# Swapping residues in a nanobody against a DUF2007 protein

The target was a DUF2007 domain-containing protein from Cyanobacteriota.

Target sequence: MKYFVCNDQLPLAVYREVAAHLSQIDGVATDVLPQTSNTFAYTQSQVGGLEIEIADPASEASTQVEKILAYYSDRFGPWERQST

Starting nanobody, numbered sequentially rather than by an antibody scheme: QVQLVESGGGLVQAGGSLRLSCAVSGRIGEISYLGWFRQAPGKEREFVATIRTAFGITLYADSVKGRFTISRDTAKNMVFLQMNSLKIEDTALYYCAVRDGDFSARRFSVGTVDYWGQGTQVTVSS

Predicted structure:
């Protein structure tokens, strides 16, 4: 399972922190993605978001990913989820 | 400075249960590892269980999965290990352990622990 989350309130340092926590979960891979749109807005974050891949979505990994994401959404506002 | 005090060890028959407690004093970061390691005579200290505090994520060694449960009382600043279906091979000195605020991708292991308790003995007899 692979999906993309973003929150325009998050600076790069926080995205890296989230990625580090997620990467400790067995079967989870992450990538902090730059802004890649051809439609560049100067005021937008230089970070496009965070790609999350879960090898076995039926495992504990999905629940653990959501607990980490919830910690940051409680503090920085909701994640936007994007189907890819 | 963080201090860890374990209690609840003792002698128990195989198939029995014990509950270990660890009182945590001092200040730790909001995102930390609290957990338990154990050391049997003549063996290396090994990971048993952890809870990642702010996330509430638990992880167990394969040898104890399904039998042991780690939990936390945030108000009392305590961490617990409920040990069920005890086996003779669970006999060991059990240590409470803390890694404070580490954001690296490294696993919670002996080399990454910041604070250790003194240990509490668990002895499982047949």
């Amino acid at each position: 399972m692979k999906y993309f989350v973003c929150n325009d309130q998050l600076p790069l340092a926080v995205y890296r922190e989230v990625a580090a926590h997620l990467s400790q979960i067995d079967g989870v891979a992450t990538d902090v993605l730059p802004q890649t749109s051809n439609t560049f807005a100067y005021t937008q974050s230089q970070v496009g978001g965070l790609e999350i891949e879960i090898a076995d979505p039926a495992s504990e990994a999905s629940t653990q990913v959501e607990k980490i994401l919830a910690y940051y959404s409680d503090r920085f506002g909701p994640w936007e989820r994007q189907s890819t | 400075q963080v201090q860890l005090v374990e209690s609840g060890g003792g002698l128990v028959q195989a198939g029995g249960s014990l509950r270990l407690s660890c009182a945590v004093s001092g200040r730790i970061g909001e995102i930390s590892y609290l957990g338990w390691f154990r050391q049997a005579p003549g063996k290396e200290r090994e990971f048993v269980a952890t809870i990642r505090t702010a996330f509430g994520i638990t992880l167990y060694a394969d040898s104890v999965k399904g039998r042991f449960t780690i939990s936390r009382d945030t108000a009392k600043n305590m961490v617990f290990l409920q040990m069920n279906s005890l086996k003779i091979e669970d006999t060991a000195l059990y240590y409470c352990a803390v890694r404070d605020g580490d954001f690296s991708a490294r696993r919670f292991s002996v080399g990454t622990v910041d604070y250790w308790g003194q240990g509490t003995q668990v002895t499982v007899s047949s």

Every structure and binding effect described here was predicted by computer, and none was measured.

1. E30S, in the nanobody's CDR1, ranked worse than the starting design. The glutamate had rested against target Y71, hydrogen-bonded to it and formed a salt bridge with target R75. Serine is shorter and uncharged, so it probably could not reproduce those interactions. The variant had no reliable modelled pose in which to check this, and the starting design remained the current lead.

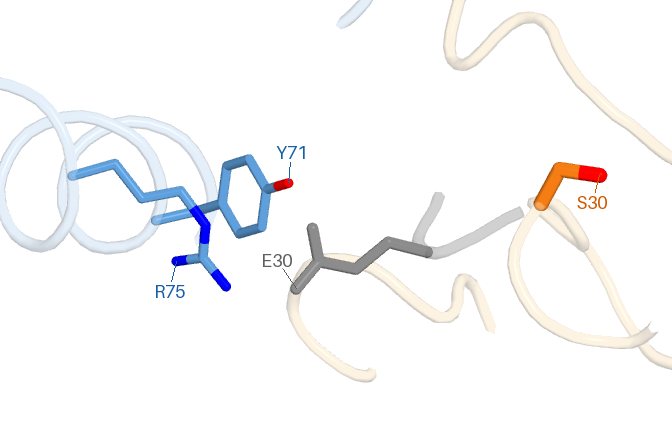
E30S laid onto the earlier design's pose near target Y71 and R75, with the old side chain in gray, the new one in orange and target residues in blue. The close-ups each come from a single predicted structure, whose polar contacts are dashed; only those that persist from model to model count as bonds in the text.

2. R52M/G56D/I57V, all in CDR2, gave a large predicted gain and became the current lead. Binder R52 had only grazed target H21, Q24 and I68, whereas methionine packed against H21. D56 made a backbone hydrogen bond to target K67, which the glycine had hardly touched, and V57 kept the isoleucine's contacts with target Q64, K67 and I68. The pose also shifted: binder T58 gained a backbone hydrogen bond to target Q64, binder L59 settled against target Q24 and I25, and binder E30 lost its hold on target Y71 and R75. A closer fit along CDR2 may have outweighed that loss, though no single swap can take the credit.

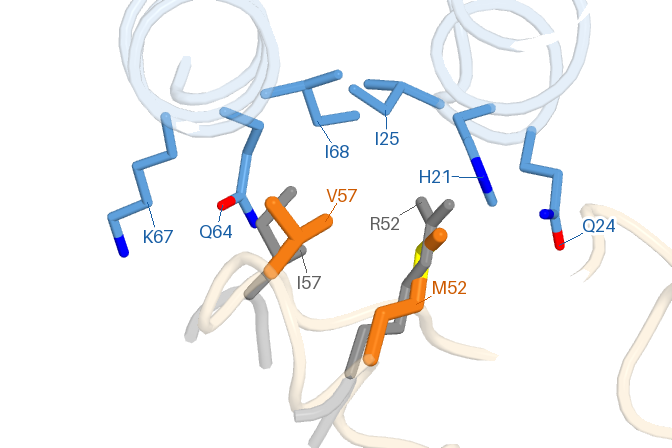
I57V and R52M, with target H21, Q24, I25, Q64, K67 and I68.

3. F55E was predicted to weaken binding severely. In the current lead, this CDR2 phenylalanine lay among target H21, I68, Y71 and Y72, a largely aromatic and nonpolar patch. The glutamate variant could not be placed on the target with confidence. The likely reason is that it gave up the ring's broad packing surface and offered a charge that is costly to take out of water.

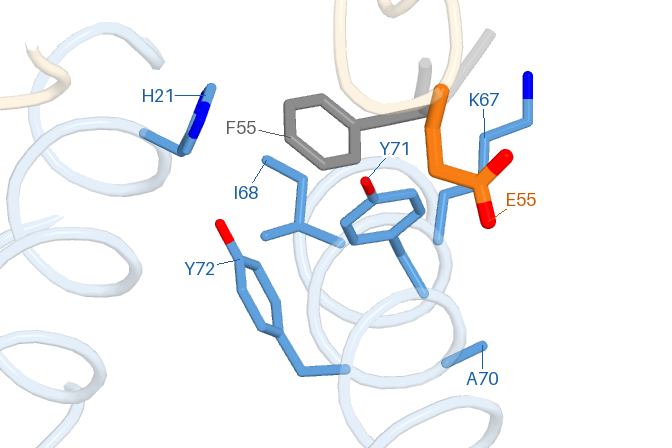
F55E, with target H21, K67, I68, A70, Y71 and Y72.

4. Y33F/V57T/S104A ranked far worse than the current lead and yielded no dependable pose. In CDR1, binder Y33 had hydrogen-bonded to target Q24, and phenylalanine lacks the hydroxyl for that. Threonine put a polar group where binder V57 had packed against target Q64, K67 and I68, while S104 in CDR3 had only brushed target H21. Either of the first two swaps could plausibly have hurt, but their effects could not be separated.

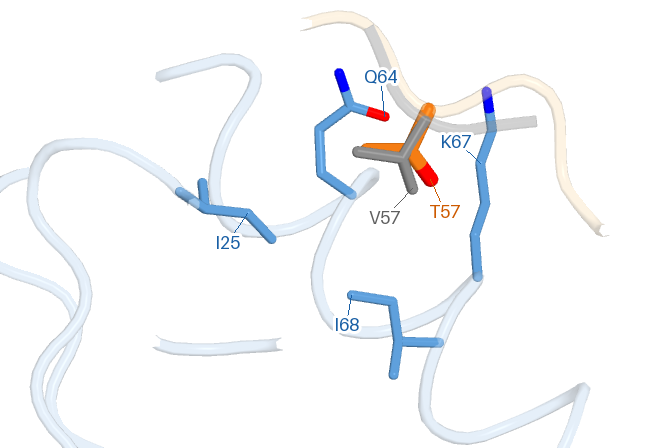
V57T laid onto the earlier design's pose, with target I25, Q64, K67 and I68.

5. With Y33G/D56E/F103A, predicted binding was greatly reduced. Binder Y33 had supplied a hydrogen bond to target Q24, D56 a backbone hydrogen bond to target K67, and F103 a glancing contact with target H21. The new pose was too uncertain to interpret. Removing aromatic rings from both CDR1 and CDR3 may have left the binding face less well supported.

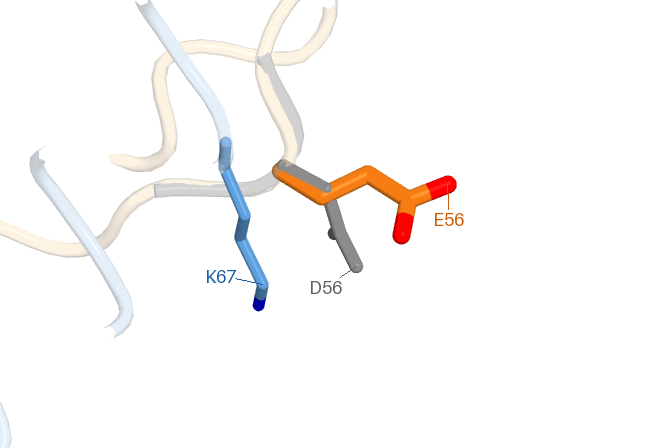
D56E, with target K67.

6. L59F/F103Y/R106H was a much poorer predicted binder, again with no trustworthy pose. Binder L59 had fitted against target Q24 and I25, while the CDR3 residues F103 and R106 had made only faint contact with target H21 and Q24, respectively. A rigid ring might have fitted poorly in the leucine's place, but this variant alone could not establish that.

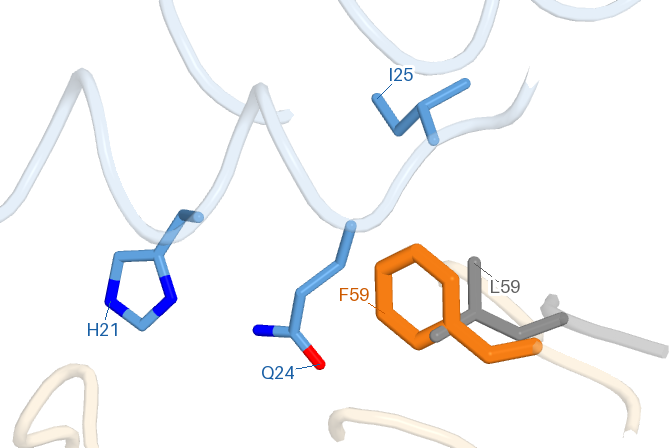
L59F, with target H21, Q24 and I25.

7. D56Q left predicted binding essentially unchanged, so the current lead kept its aspartate. Glutamine made the same backbone hydrogen bond to target K67. An acidic residue beside a lysine can look like an important charge pair, but this result suggested that the charge mattered little. A bond made through the main chain can survive a change of side chain.

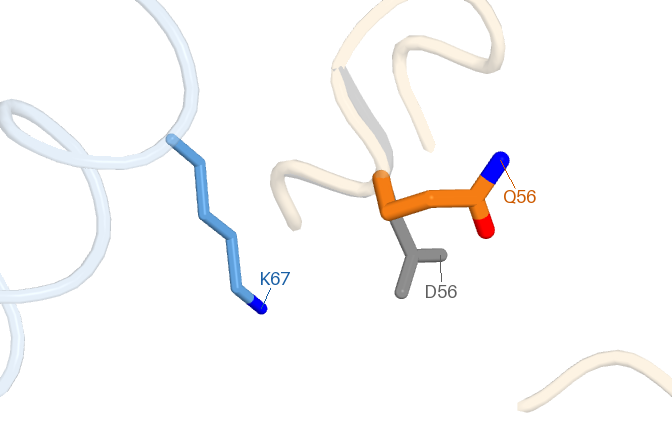
D56Q, with target K67.

8. F103Y ranked about level with the current lead and was not carried forward. Both rings only skimmed target H21, and the added hydroxyl apparently found nothing useful to do. Since this swap was harmless alone, the loss in variant 6 more likely came from L59F, R106H or the combination.

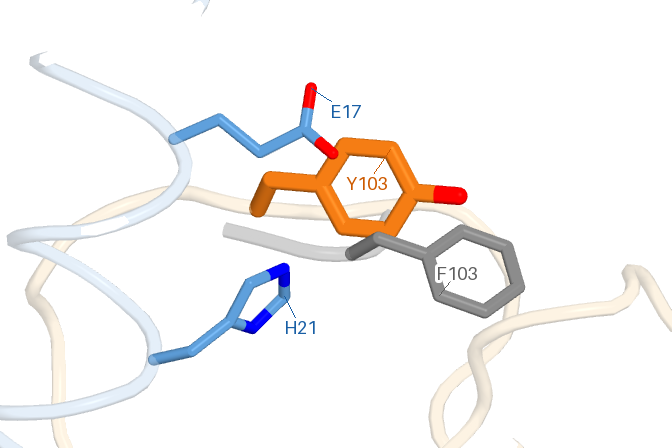
F103Y, with the old binder laid onto the new pose near target E17 and H21.

9. Y33Q/S104E/A105V produced a large predicted loss. Glutamine at binder position 33 scarcely reached target Q24, to which the tyrosine had hydrogen-bonded. Binder A105 had packed against target A20 and H21 and made a backbone hydrogen bond to Q24, but valine kept only the A20 contact. Position 104 traded a marginal contact with target H21 for one with Q24. The looser hold on Q24, from both CDR1 and CDR3, was a plausible cause.

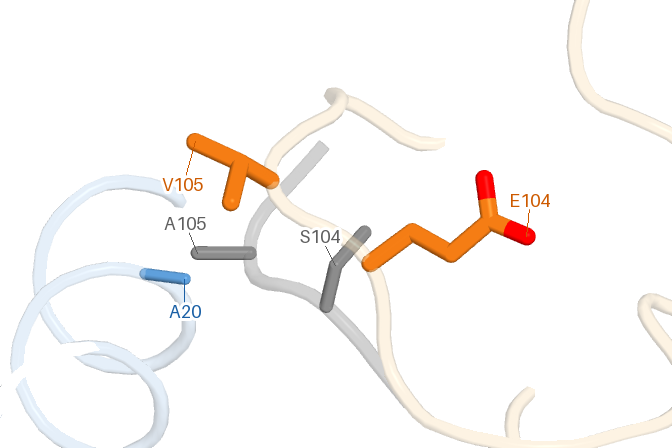
A105V and S104E, with the old binder laid onto the new pose near target A20.

10. G101S, in CDR3, improved predicted binding and was carried forward in the current lead. Neither glycine nor serine touched the target consistently, and the differences appeared elsewhere. Binder E30 recovered its hydrogen bond and packing with target Y71 and its salt bridge with target R75. In exchange, binder Y33 lost its hydrogen bond to target Q24, V57 its contact with target I68, and K65 its salt bridge with target D26. Serine allows fewer backbone shapes than glycine, so it may have acted indirectly, by adjusting the loop and the way the nanobody sat.

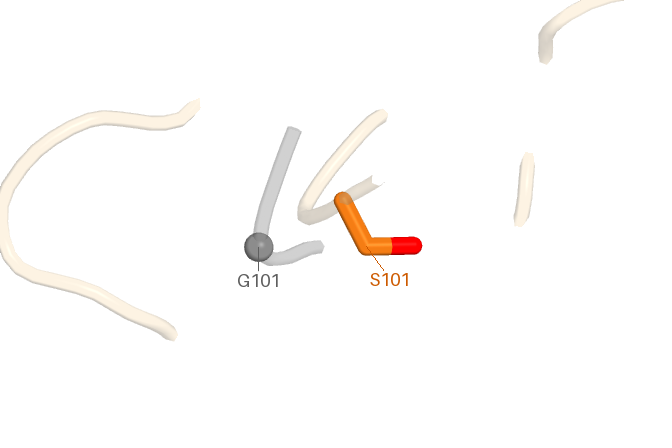
G101S, with the old binder laid onto the new pose and no target residue near enough to draw.

11. T58N/L59F/S104V ranked far below the current lead. In CDR2, N58 preserved the backbone hydrogen bond to target Q64, and F59 still lay against target Q24 and I25. The visible loss was in CDR3, where S104 had by now acquired a backbone hydrogen bond to target Q24, and valine merely grazed A20 and Q24. The branched side chain may have displaced the loop, although the contacts did not fully explain so large a drop.

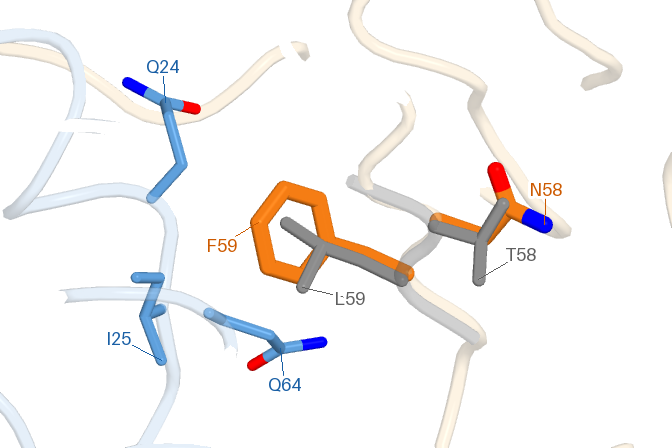
L59F and T58N, with target Q24, I25 and Q64.

12. I31R/S104Y/A105N was a poorer predicted binder. Binder I31 had packed against target Y71; arginine kept that contact, added a hydrogen bond and reached target E17 to form a salt bridge. In CDR3, however, Y104 lacked the serine's backbone hydrogen bond to target Q24, N105 stayed at the fringe near target A20, and F103 no longer packed against target H21. The new salt bridge did not bring a net gain, perhaps because CDR3 fitted less well.

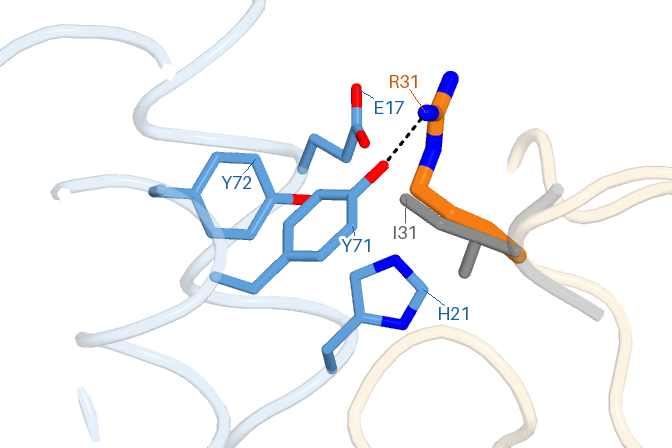
I31R, with target E17, H21, Y71 and Y72.

13. G29S/E30S/M52F was predicted to weaken binding. Binder position 29 made no lasting target contact in either form. S30 lost the salt bridge to target R75 and kept just a trace of contact with Y71, consistent with the setback in variant 1. At binder position 52, methionine had packed against target H21 and Q24, whereas phenylalanine lay against Q24 and I68. Binder V57 also regained target I68, but that apparently did not make up for the losses.

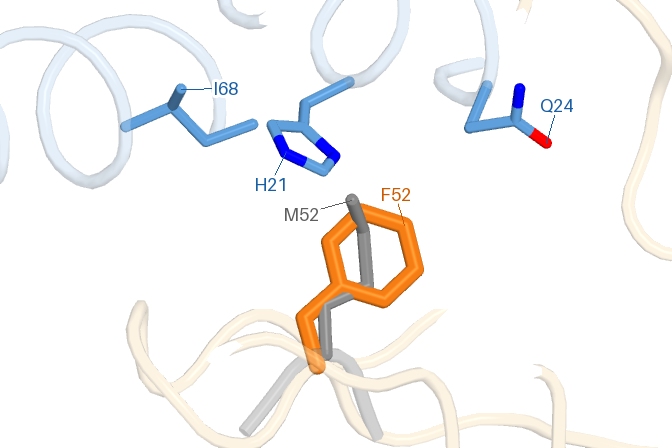
M52F, with target H21, Q24 and I68.

14. For D56Q/L59H/F108T, the result was a predicted loss. Binder Q56 again kept the backbone hydrogen bond to target K67, and H59 stayed against target Q24 and I25, though with a more polar side chain. In CDR3, T108 lost the backbone hydrogen bond that F108 had made to target Q24. The loop's other bonds rearranged, with binder F103 and A105 bonding to Q24 through the backbone and R106 switching to the main chain of target S23. Because D56Q had been neutral in an earlier lead, the other swaps were the likelier causes.

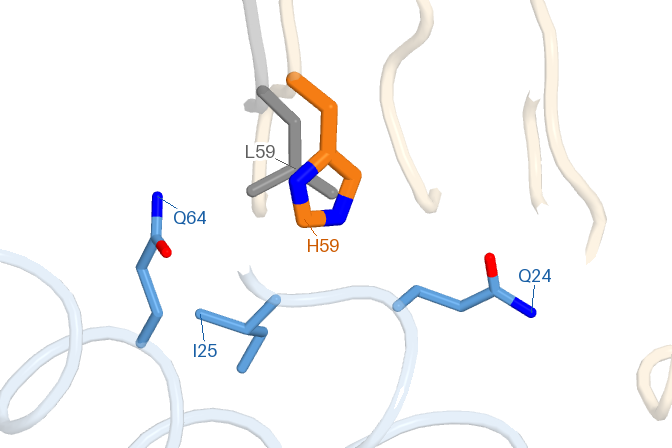
L59H, with target Q24, I25 and Q64.

15. L59E/F103Y/S104T ranked worse. Where binder L59 had packed against target Q24 and I25, glutamate lay against I25 and D26. It hydrogen-bonded to the D26 backbone, but also brought its negative charge close to that of the aspartate. Binder Y103 kept the contact with target H21, while T104 lost the backbone hydrogen bond to Q24. Repulsion and the missing bond may have outweighed gains elsewhere, where binder V57 packed against target I25 and I68 and binder K65 paired with D26.

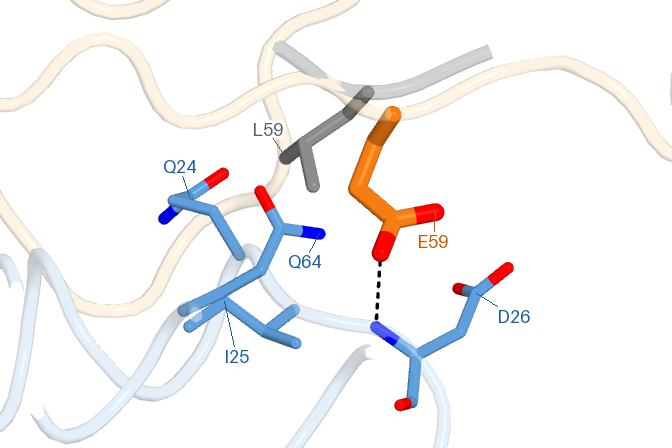
L59E, with target Q24, I25, D26 and Q64.

16. F55M/L59F/R106K sharply reduced predicted binding. Methionine at binder position 55 still touched target H21, I68 and Y71 but no longer reached Y72. Binder F59 added target Q64 to the leucine's contacts, and K106 retained the backbone hydrogen bond to target Q24. A flexible chain may fill the aromatic patch less well than a flat ring. However, L59F had also appeared in earlier large losses, so the blame could not be assigned to F55M alone.

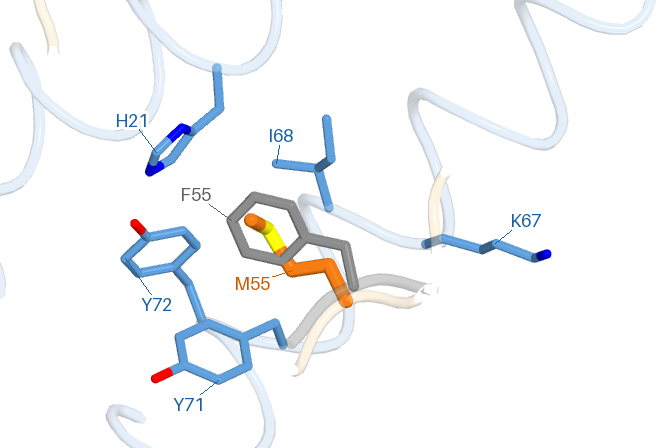
F55M, with target H21, K67, I68, Y71 and Y72.

17. I31L/L59R/R99V was a far poorer predicted binder. Binder L31 packed against target Y71 as isoleucine had, and V99 in CDR3 gave up only a faint contact with target Q24. Binder R59 left the leucine's packing site, instead bonding to the backbone of target Q24 and lying against D26. Elsewhere, binder M52 and F103 both lost their packing on target H21, and R107 lost its salt bridge to D26. Those losses seemed to count for more than the new contacts of binder Y33, K65 and A105 with target Q24, D26 and A20, respectively.

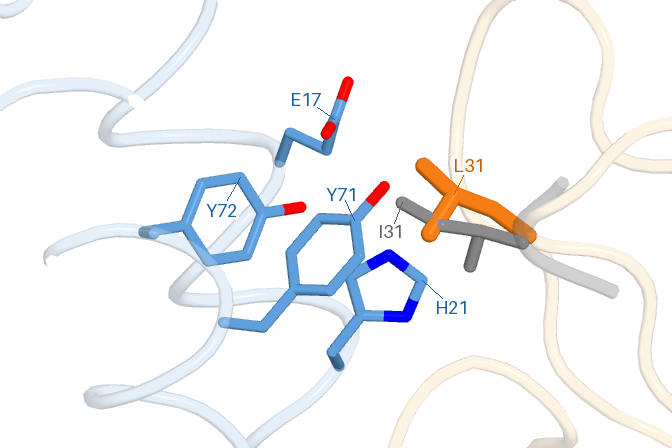
I31L, with target E17, H21, Y71 and Y72.

18. A54F, in CDR2, ranked worse than the current lead. Both alanine and phenylalanine packed against target Y71, but with the larger residue present, binder E30 lost its own packing on that tyrosine. Binder V57 regained contact with target I68. The ring may have crowded a spot already shared by CDR1 and CDR2, displacing a useful neighbor.

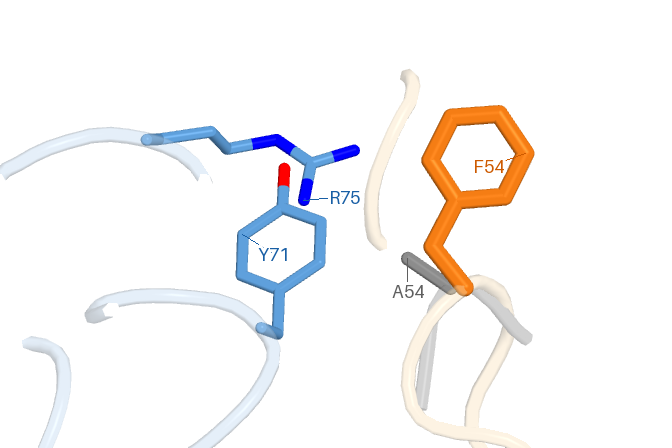
A54F, with target Y71 and R75.

19. R106L made no appreciable difference to predicted binding and was not adopted. Leucine kept the backbone hydrogen bond that the CDR3 arginine had made to target Q24. As at position 56, the placement of the main chain appeared to matter more than the side chain's charge.

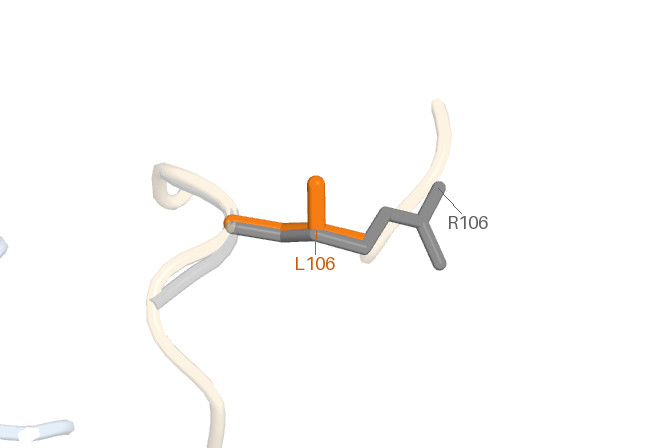
R106L, with no target residue near enough to draw.

The best design overall was variant 10, which carried R52M/G56D/I57V/G101S. It ranked far better than the starting nanobody, and its interface was predicted with confidence.

Final sequence: QVQLVESGGGLVQAGGSLRLSCAVSGRIGEISYLGWFRQAPGKEREFVATIMTAFDVTLYADSVKGRFTISRDTAKNMVFLQMNSLKIEDTALYYCAVRDSDFSARRFSVGTVDYWGQGTQVTVSS

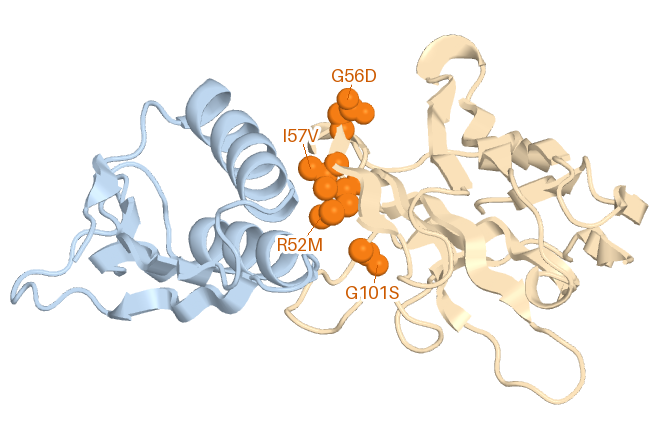
The final complex, with the target in pale blue, the nanobody in pale orange and the side chains that differ from the start as orange spheres.

The predictions favored a binder that set an aromatic ring, F55, into the patch formed by target H21, I68, Y71 and Y72. Beside it, they preferred a small residue at binder position 54 and a glutamate at 30 that could reach target Y71 and R75, with binder I31 also resting on Y71. Moderately sized nonpolar side chains carried the rest of the CDR2 packing: M52 on target H21 and Q24, V57 on target Q64 and K67, and L59 on target Q24 and I25. The evidence for those three came only from combined swaps.

In CDR3, the favored design held target Q24 through backbone hydrogen bonds from S104, R106 and F108, and paired the positive R107 with target D26. Binder Y33 and F103 added aromatic packing on target H21, and serine was preferred to glycine at 101 despite making no steady contact. There was room for glutamine at 56, tyrosine at 103 and leucine at 106.

The predictions argued most directly against an acidic residue at binder position 55, a bulky ring at 54 and a short, uncharged side chain at 30. Every variant that replaced binder Y33, L59 or S104 also ranked worse, though always alongside other swaps, so the cautious choice for predicted binding was to keep that tyrosine, leucine and serine.